Nanobody replacements against a TH1 domain-containing protein

The target was a TH1 domain-containing protein from Euteleostomi: MPTTTMSPMDNSWPAKPYGFLEGAHTQLRRIFHLWRCKKYRGQFTEEKKAVYEEKLEASEIFKDKKALYPSSVSQPFKGDYLEIQKNPKYQKLNSAMEEKVLLADLVNKINRANGKGSPRLFLLTKSNFVLADQKTGQVKASVPLPDLASVSVSTQSDGFFALKLKEGSASASKGDFLLSSEHLIEIITKLHRIGTTAADRDQINIDISDEFLVQFKQDKVCVKFIQGGPKNGNSAACKRKNNRLLEVSVPSP

The starting nanobody, numbered sequentially along its chain, was: QVQLVESGGGLVQAGGSLRLSCAASGSISRLNVMGWYRQAPGKQRELVAAIARFGYIDYADSVKGRFTISRDNAKNTVYLQMNSLKPGDTAVYYCNLRIILEKGSERYWGQGTQVTVSS

Computed backbone of the complex, before any changes:
Amino acid sequence: MPTTTMSPMDNSWPAKPYGFLEGAHTQLRRIFHLWRCKKYRGQFTEEKKAVYEEKLEASEIFKDKKALYPSSVSQPFKGDYLEIQKNPKYQKLNSAMEEKVLLADLVNKINRANGKGSPRLFLLTKSNFVLADQKTGQVKASVPLPDLASVSVSTQSDGFFALKLKEGSASASKGDFLLSSEHLIEIITKLHRIGTTAADRDQINIDISDEFLVQFKQDKVCVKFIQGGPKNGNSAACKRKNNRLLEVSVPSP
Amino acid sequence: QVQLVESGGGLVQAGGSLRLSCAASGSISRLNVMGWYRQAPGKQRELVAAIARFGYIDYADSVKGRFTISRDNAKNTVYLQMNSLKPGDTAVYYCNLRIILEKGSERYWGQGTQVTVSS
């Protein structure tokens, strides 16, 4: 189906795709097939094509497995949400990154002691992920991607994810990271794409489960996801229930 | 039961070009990566280029701008166009298919094809 508009300012601008009635994966495939038609190729730049391809990969990972996934179809998959190259606040951080920054985002890092989130800058390159102080930009952790064993996320609509380090790696003493982001689907998809194309190393496994273990320095803690409370637009809440359990209450649909 | 069939290697003068191809047969999951690795005598096997089914591409720094990887998903075939070849590109080139599973992955390797770049 050809688009009927060339500008978002035009009232004739196309209606939203019906993809959410048929599933986000189906709509992404239809958009990509339209690009393949000779008639519509001029409507896509290589940048737009790359974003749609990335979203198709996200659908293979998350479709029918994670409740957050459908909301990601309309997200920009912008990568650099911090504009780190332009923002003077981040000049020192940007200059410390020796590779192209593929993603830069403000995330919450979950404190193991109480389940409370603290803001951190999360940066991803081909070789590393980096957590930096939100206020100063000072690097607090830099982890080579070969030291990352897996990523764990829930089946639900929350944005929590755990970055789990390989036992015996140089980074293992840092402990695993429990984070949250509204850009979860994009983050995990970018990690997956980098990890699966990397030479001669284990893939980064994506584990989708409502219960998983996270290794803090001294202890393993179970993170368990439950549906809780009436839907009221709030994000999921995390609290430490005991020495062995972090519980995340995800708003009901 | 995945089989990889490579073709296109050979001897070429420096500055010349070669095109490698590799066809995969068998049942292949929707999440997969095809690519090329190379191994020169006395050296470790190294990635040359990889391309995911959904278009993500990775090149070794030493070949960026000279080599182009592409794939035909309908034929499960990956291609490596190698231009501006240098004697340092001399190696056995191996096709690789990585099939991504829910847990882990499976790697399949071709038999290898010799590429020799003369001065």

Every structure and binding outcome here came from a computed prediction rather than a measurement.

The first candidate carried R to K at position 98, I to V at 100 and K to R at 103, all in CDR3. It was predicted to strengthen binding. R98 had hydrogen bonded to the backbone of target T196 and R201. In a shifted pose, K98 reached the backbone of target G195, A198 and R201, where a helix ends and exposed carbonyls can welcome a positive charge. V100 kept target T196 but lost Q203. K103 had only grazed the target, whereas R103 hydrogen bonded to its N205 and formed a salt bridge with D207. Either new polar anchor could have helped. This candidate became the parent.

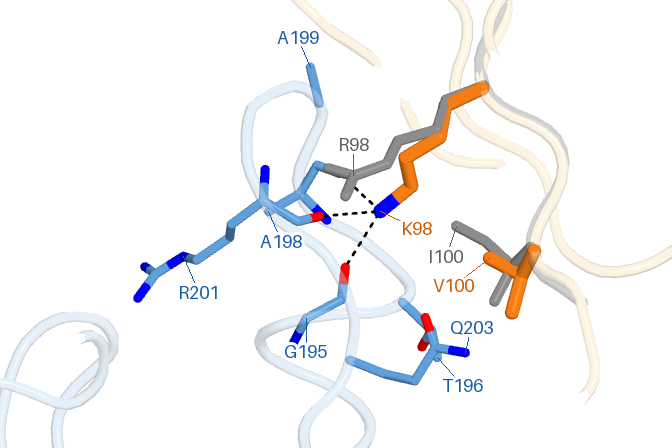
R to K at 98 and I to V at 100 near target G195, T196, A198 and R201, with old side chains gray, new ones orange and target residues blue. In every panel, a dashed line is a polar contact in that particular model; the description keeps to bonds found in a majority of the models.

Next came V to A at position 33 in CDR1, A to T at 52 in CDR2 and I to L at 99 in CDR3. Modelled binding rose. The pose shifted again: position 33 moved from target T197, A198 and A199 to T196 and T197, and position 52 moved from T197 to T196. Position 99 made no steady contact before or after. Binder R30 and L31 regained contact with target E60, although two salt bridges to target E53 disappeared. Compact side chains may have fitted the threonine pair better, but no replacement was tested alone. This became the new parent.

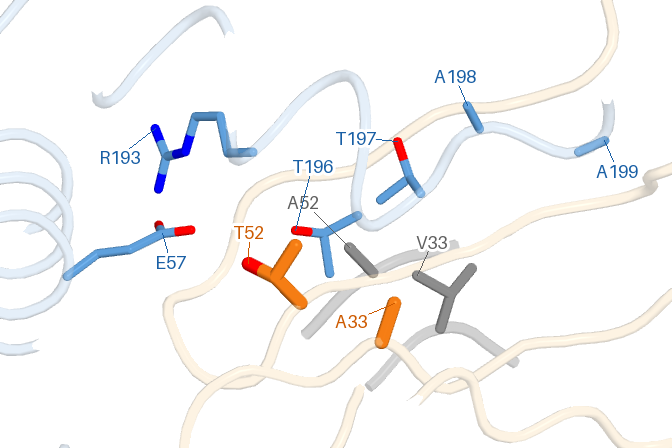
V to A at 33 and A to T at 52 near target T196, T197, A198 and A199.

The variant with R to Q at position 30 in CDR1, K to L at 98 and R to K at 103 probably bound far worse, by prediction. Q30 still touched target E60 but lacked the charge for a salt bridge. L98 stayed against target T196, yet its hydrocarbon side chain could not supply lysine's three backbone hydrogen bonds. K103 lost the bridge to target D207 despite keeping its charge. With three polar anchors gone together, their separate worth was unclear. The parent was kept.

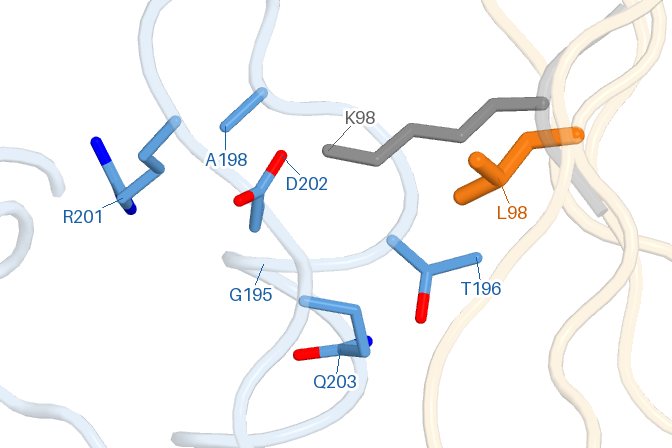
K to L at 98 near target G195, T196, A198 and R201.

Replacing N with Y at position 32 in CDR1, G with Y at 104 and S with H at 105 in CDR3 was expected to weaken binding greatly. No reliable pose emerged, so only the parent's contacts offered clues. N32 had brushed target T196, the G104 backbone had hydrogen bonded to target N205, and S105 had hydrogen bonded to target D202 and Q203. Rings at 104 and 105 may have crowded this close approach between the chains.

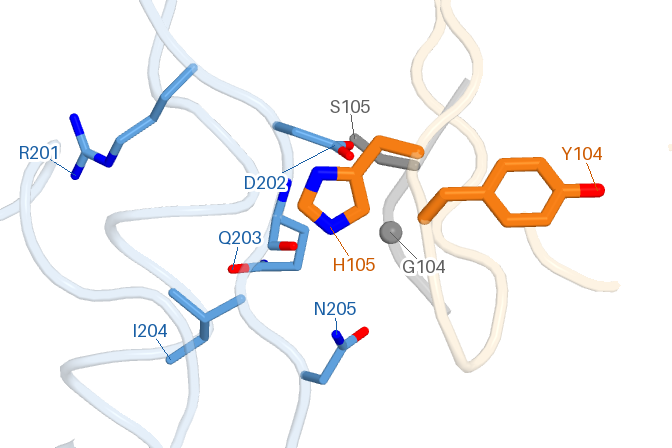
S to H at 105 and G to Y at 104, laid onto the parent's pose near target D202, Q203 and N205.

With Y to L at position 56 and D to W at 58 in CDR2, plus S to N at 105, modelled binding dropped sharply. The variant could not be placed with confidence. In the parent, Y56 had lain across target R193, I194 and T197, and D58 had formed a salt bridge with target K126. Leucine lacked the broad ring and tryptophan the negative charge. Asparagine remained polar but perhaps could not match serine's fit at target D202.

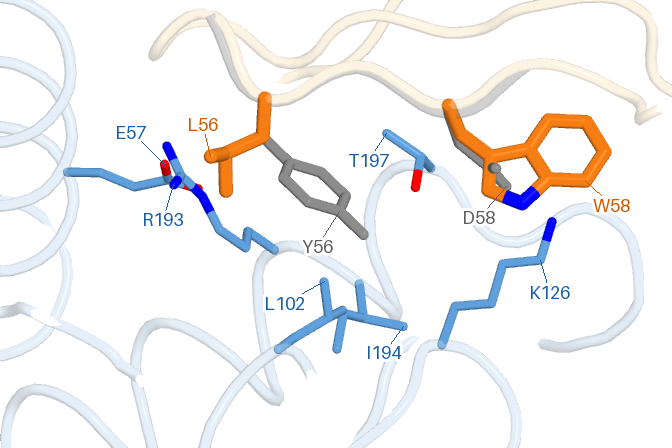
Y to L at 56 and D to W at 58, laid onto the parent's pose near target K126, R193, I194 and T197.

A candidate combining L to Y at position 31 in CDR1, F to I at 54 in CDR2 and S to R at 105 likely bound far worse in the model. Its placement was uncertain. L31 had rested against target E60, while F54 had covered target E53, L56, E57 and E60 along one helix. Even glutamates offer nonpolar stems to a flat ring, and isoleucine may have covered them poorly. The larger residues at 31 and 105 could also have interfered.

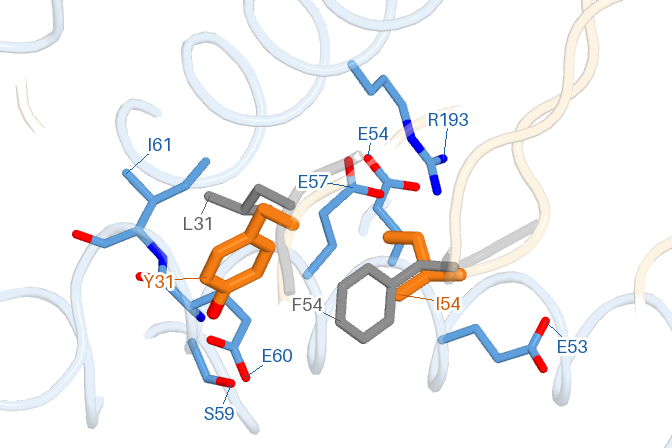
F to I at 54 and L to Y at 31, laid onto the parent's pose near target E53, E57 and E60.

The replacements L to I at position 31, N to R at 32 and Y to Q at 56 were predicted to weaken binding severely. Again there was no trustworthy pose. Glutamine removed the ring that had covered target R193, I194 and T197, a plausible cost. Isoleucine also changed the branching beside target E60, and arginine added bulk and charge near target T196.

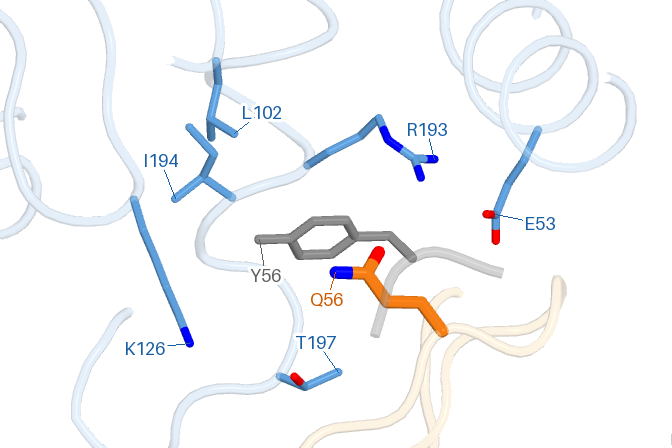
Y to Q at 56 near target R193, I194 and T197.

When L to F at position 31, A to I at 33 and T to S at 52 were tried, computed binding fell steeply. The nanobody adopted a different pose. Position 31 left target E60 for H192, N205 and I206, position 33 left target T196 and T197 for A198, and S52 only skimmed target A198 and Q203. Added bulk in CDR1 may have prevented the earlier fit, and the new contacts apparently did not compensate.

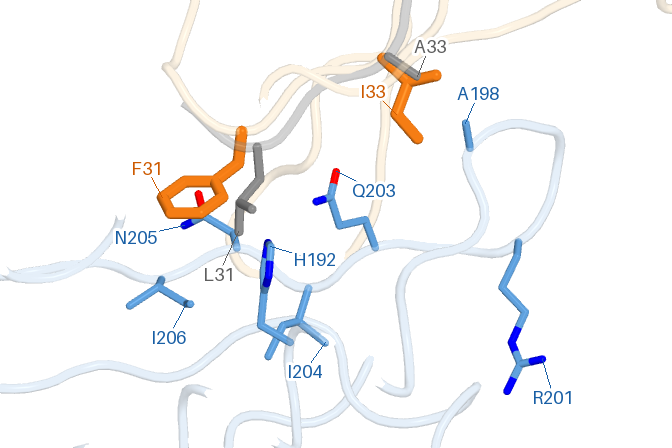
L to F at 31 and A to I at 33, with the parent laid onto the new pose near target H192, A198, N205 and I206.

The variant with A to L at position 50 in CDR2, and S to L at 105 and R to W at 107 in CDR3, was modelled as a much poorer binder. It had no dependable pose. A50 had sat against target T197, perhaps with little room to grow. L105 lacked serine's hydroxyl for target D202, and W107 replaced an arginine that had hydrogen bonded to the backbone of target A198.

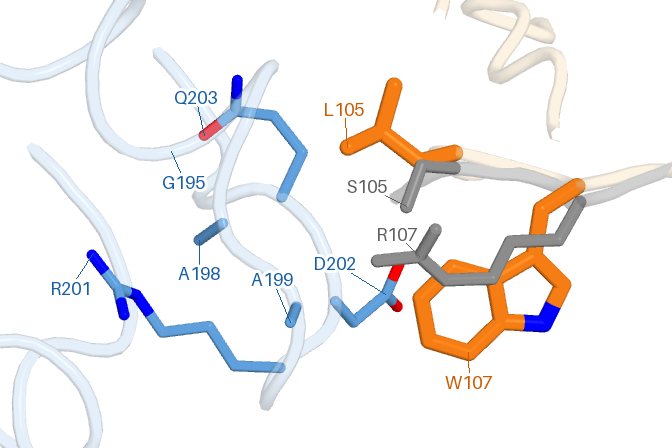
R to W at 107 and S to L at 105, laid onto the parent's pose near target A198, D202 and Q203.

Three CDR2 replacements, T to S at position 52, F to G at 54 and Y to H at 59, were expected to weaken binding markedly. S52, a methyl group short of threonine, made only faint contact with target T196 and T197. G54 gave up the ring's coverage of the target helix, merely grazing E53 and R193. Position 59 brushed target K126 with either residue. The lost ring seemed the likeliest cause, though it was not isolated.

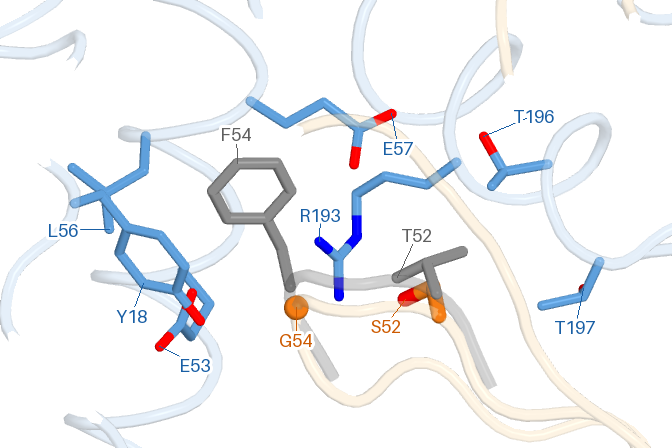
F to G at 54 and T to S at 52 near target E53, L56, E57 and T196.

With A to G at position 50, V to T at 100 and R to L at 107, predicted binding declined. G50 nearly lost contact with target T197. V100 had lain against target H192 and Q203, and T100 kept the first while hydrogen bonding to the second. L107 traded the hydrogen bond to target A198 for contact with A199. Binder Y37 and Y59 gained hydrogen bonds, but binder S105 lost its bonds to target D202 and Q203, which may have outweighed the gains. The parent stayed.

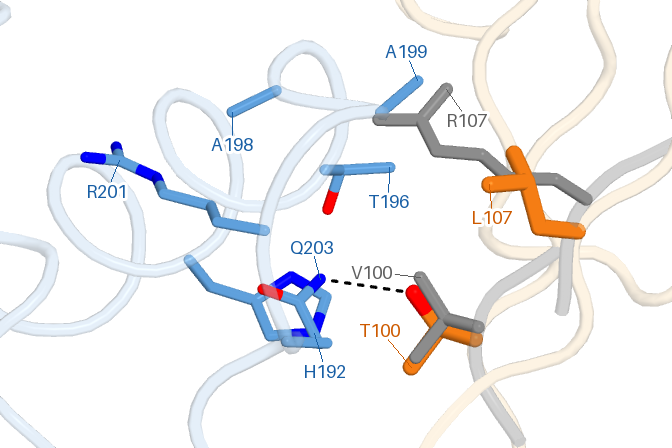
V to T at 100 and R to L at 107 near target H192, A198, A199 and Q203.

The candidate carrying F to K at position 54, V to D at 100 and R to L at 103 probably bound far worse, according to the model. In a shifted pose, K54 only brushed target L56, although the nearby glutamates might have seemed natural partners. D100 kept target Q203 but lost H192, and L103 could not form a salt bridge with target D207. Binder R30 and L31 also left target E60. Charge at 54 appeared not to make up for the ring in this combination.

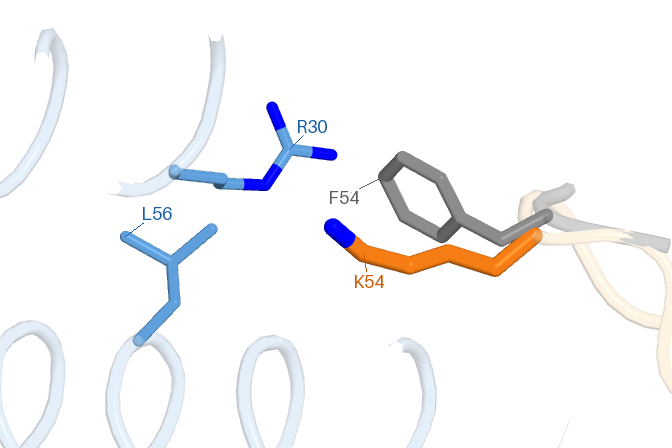
F to K at 54, with the parent laid onto the new pose near the target's R30 and L56.

Replacing K with V at position 98, S with G at 105 and R with V at 107 was predicted to weaken binding heavily. The model found no convincing placement. All three original side chains had made hydrogen bonds to the target between G195 and Q203, and neither valine nor glycine had a side chain able to supply them.

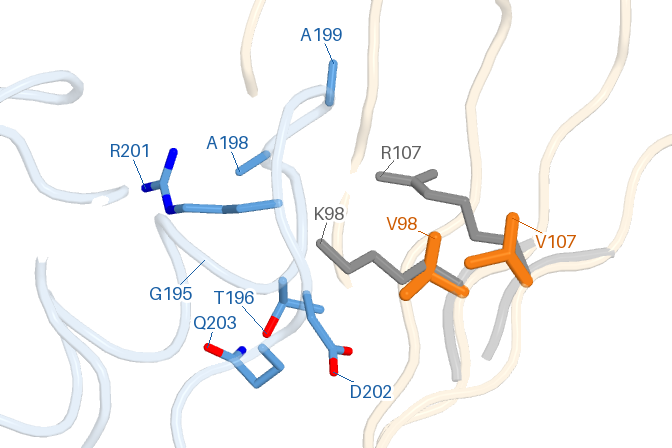
K to V at 98 and R to V at 107, laid onto the parent's pose near target G195, A198 and R201.

With T to I at position 52, Y to W at 56 and K to E at 98, modelled binding fell far below the parent's. The pose was unresolved. I52 and W56 added bulk where the parent had fitted against target R193, I194, T196 and T197. E98 put a negative charge where lysine had met backbone carbonyls, which would be expected to repel it.

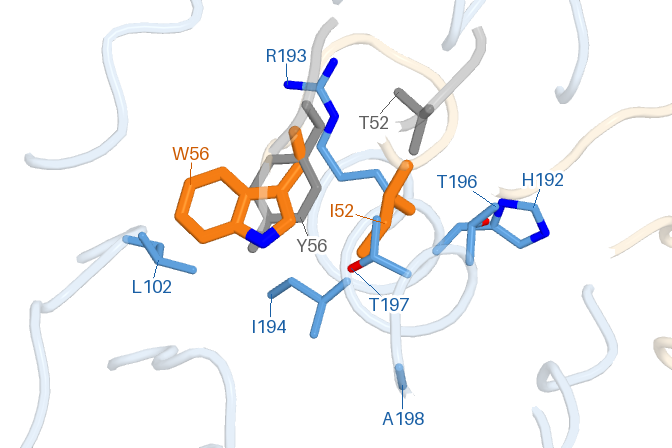
Y to W at 56 and T to I at 52, laid onto the parent's pose near target R193, I194, T196 and T197.

The best design was the second candidate, which carried the first candidate's replacements along with its own. It had a confidently modelled interface and was predicted to bind far better than the starting nanobody: QVQLVESGGGLVQAGGSLRLSCAASGSISRLNAMGWYRQAPGKQRELVAAITRFGYIDYADSVKGRFTISRDNAKNTVYLQMNSLKPGDTAVYYCNLKLVLERGSERYWGQGTQVTVSS

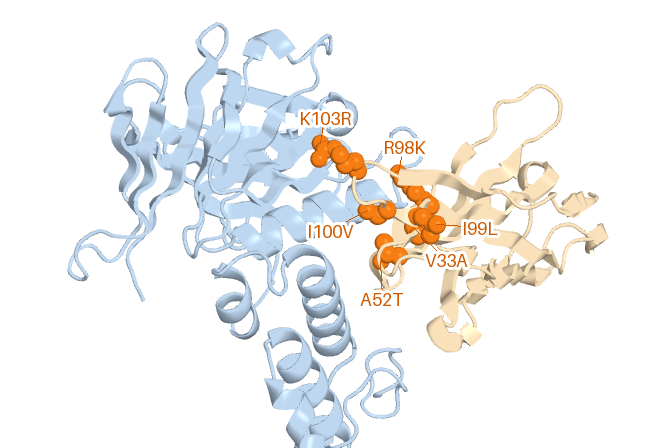
The whole final complex, with the target pale blue, the binder pale orange and side chains that differ from the start as orange spheres.

Because replacements always came in groups, the preferences at single positions remained inferences. The predictions favored aromatic rings at binder positions 54 and 56, with F against the target helix from E53 to E60 and Y across target R193, I194 and T197. Around target T196 and T197 they favored the compact binder residues A33, A50 and T52. Binder L31 beside target E60 and V100 against target H192 and Q203 added nonpolar contact.

The favored polar anchors were binder K98 and R107 for the target backbone from G195 to R201, and binder G104 and S105 for a close approach to target D202, Q203 and N205. Salt bridges joined binder R30, D58 and R103 to target E60, K126 and D207, respectively. The predictions argued against adding bulk at the compact positions, giving up either ring, replacing S105, or putting a nonpolar or acidic side chain at 98.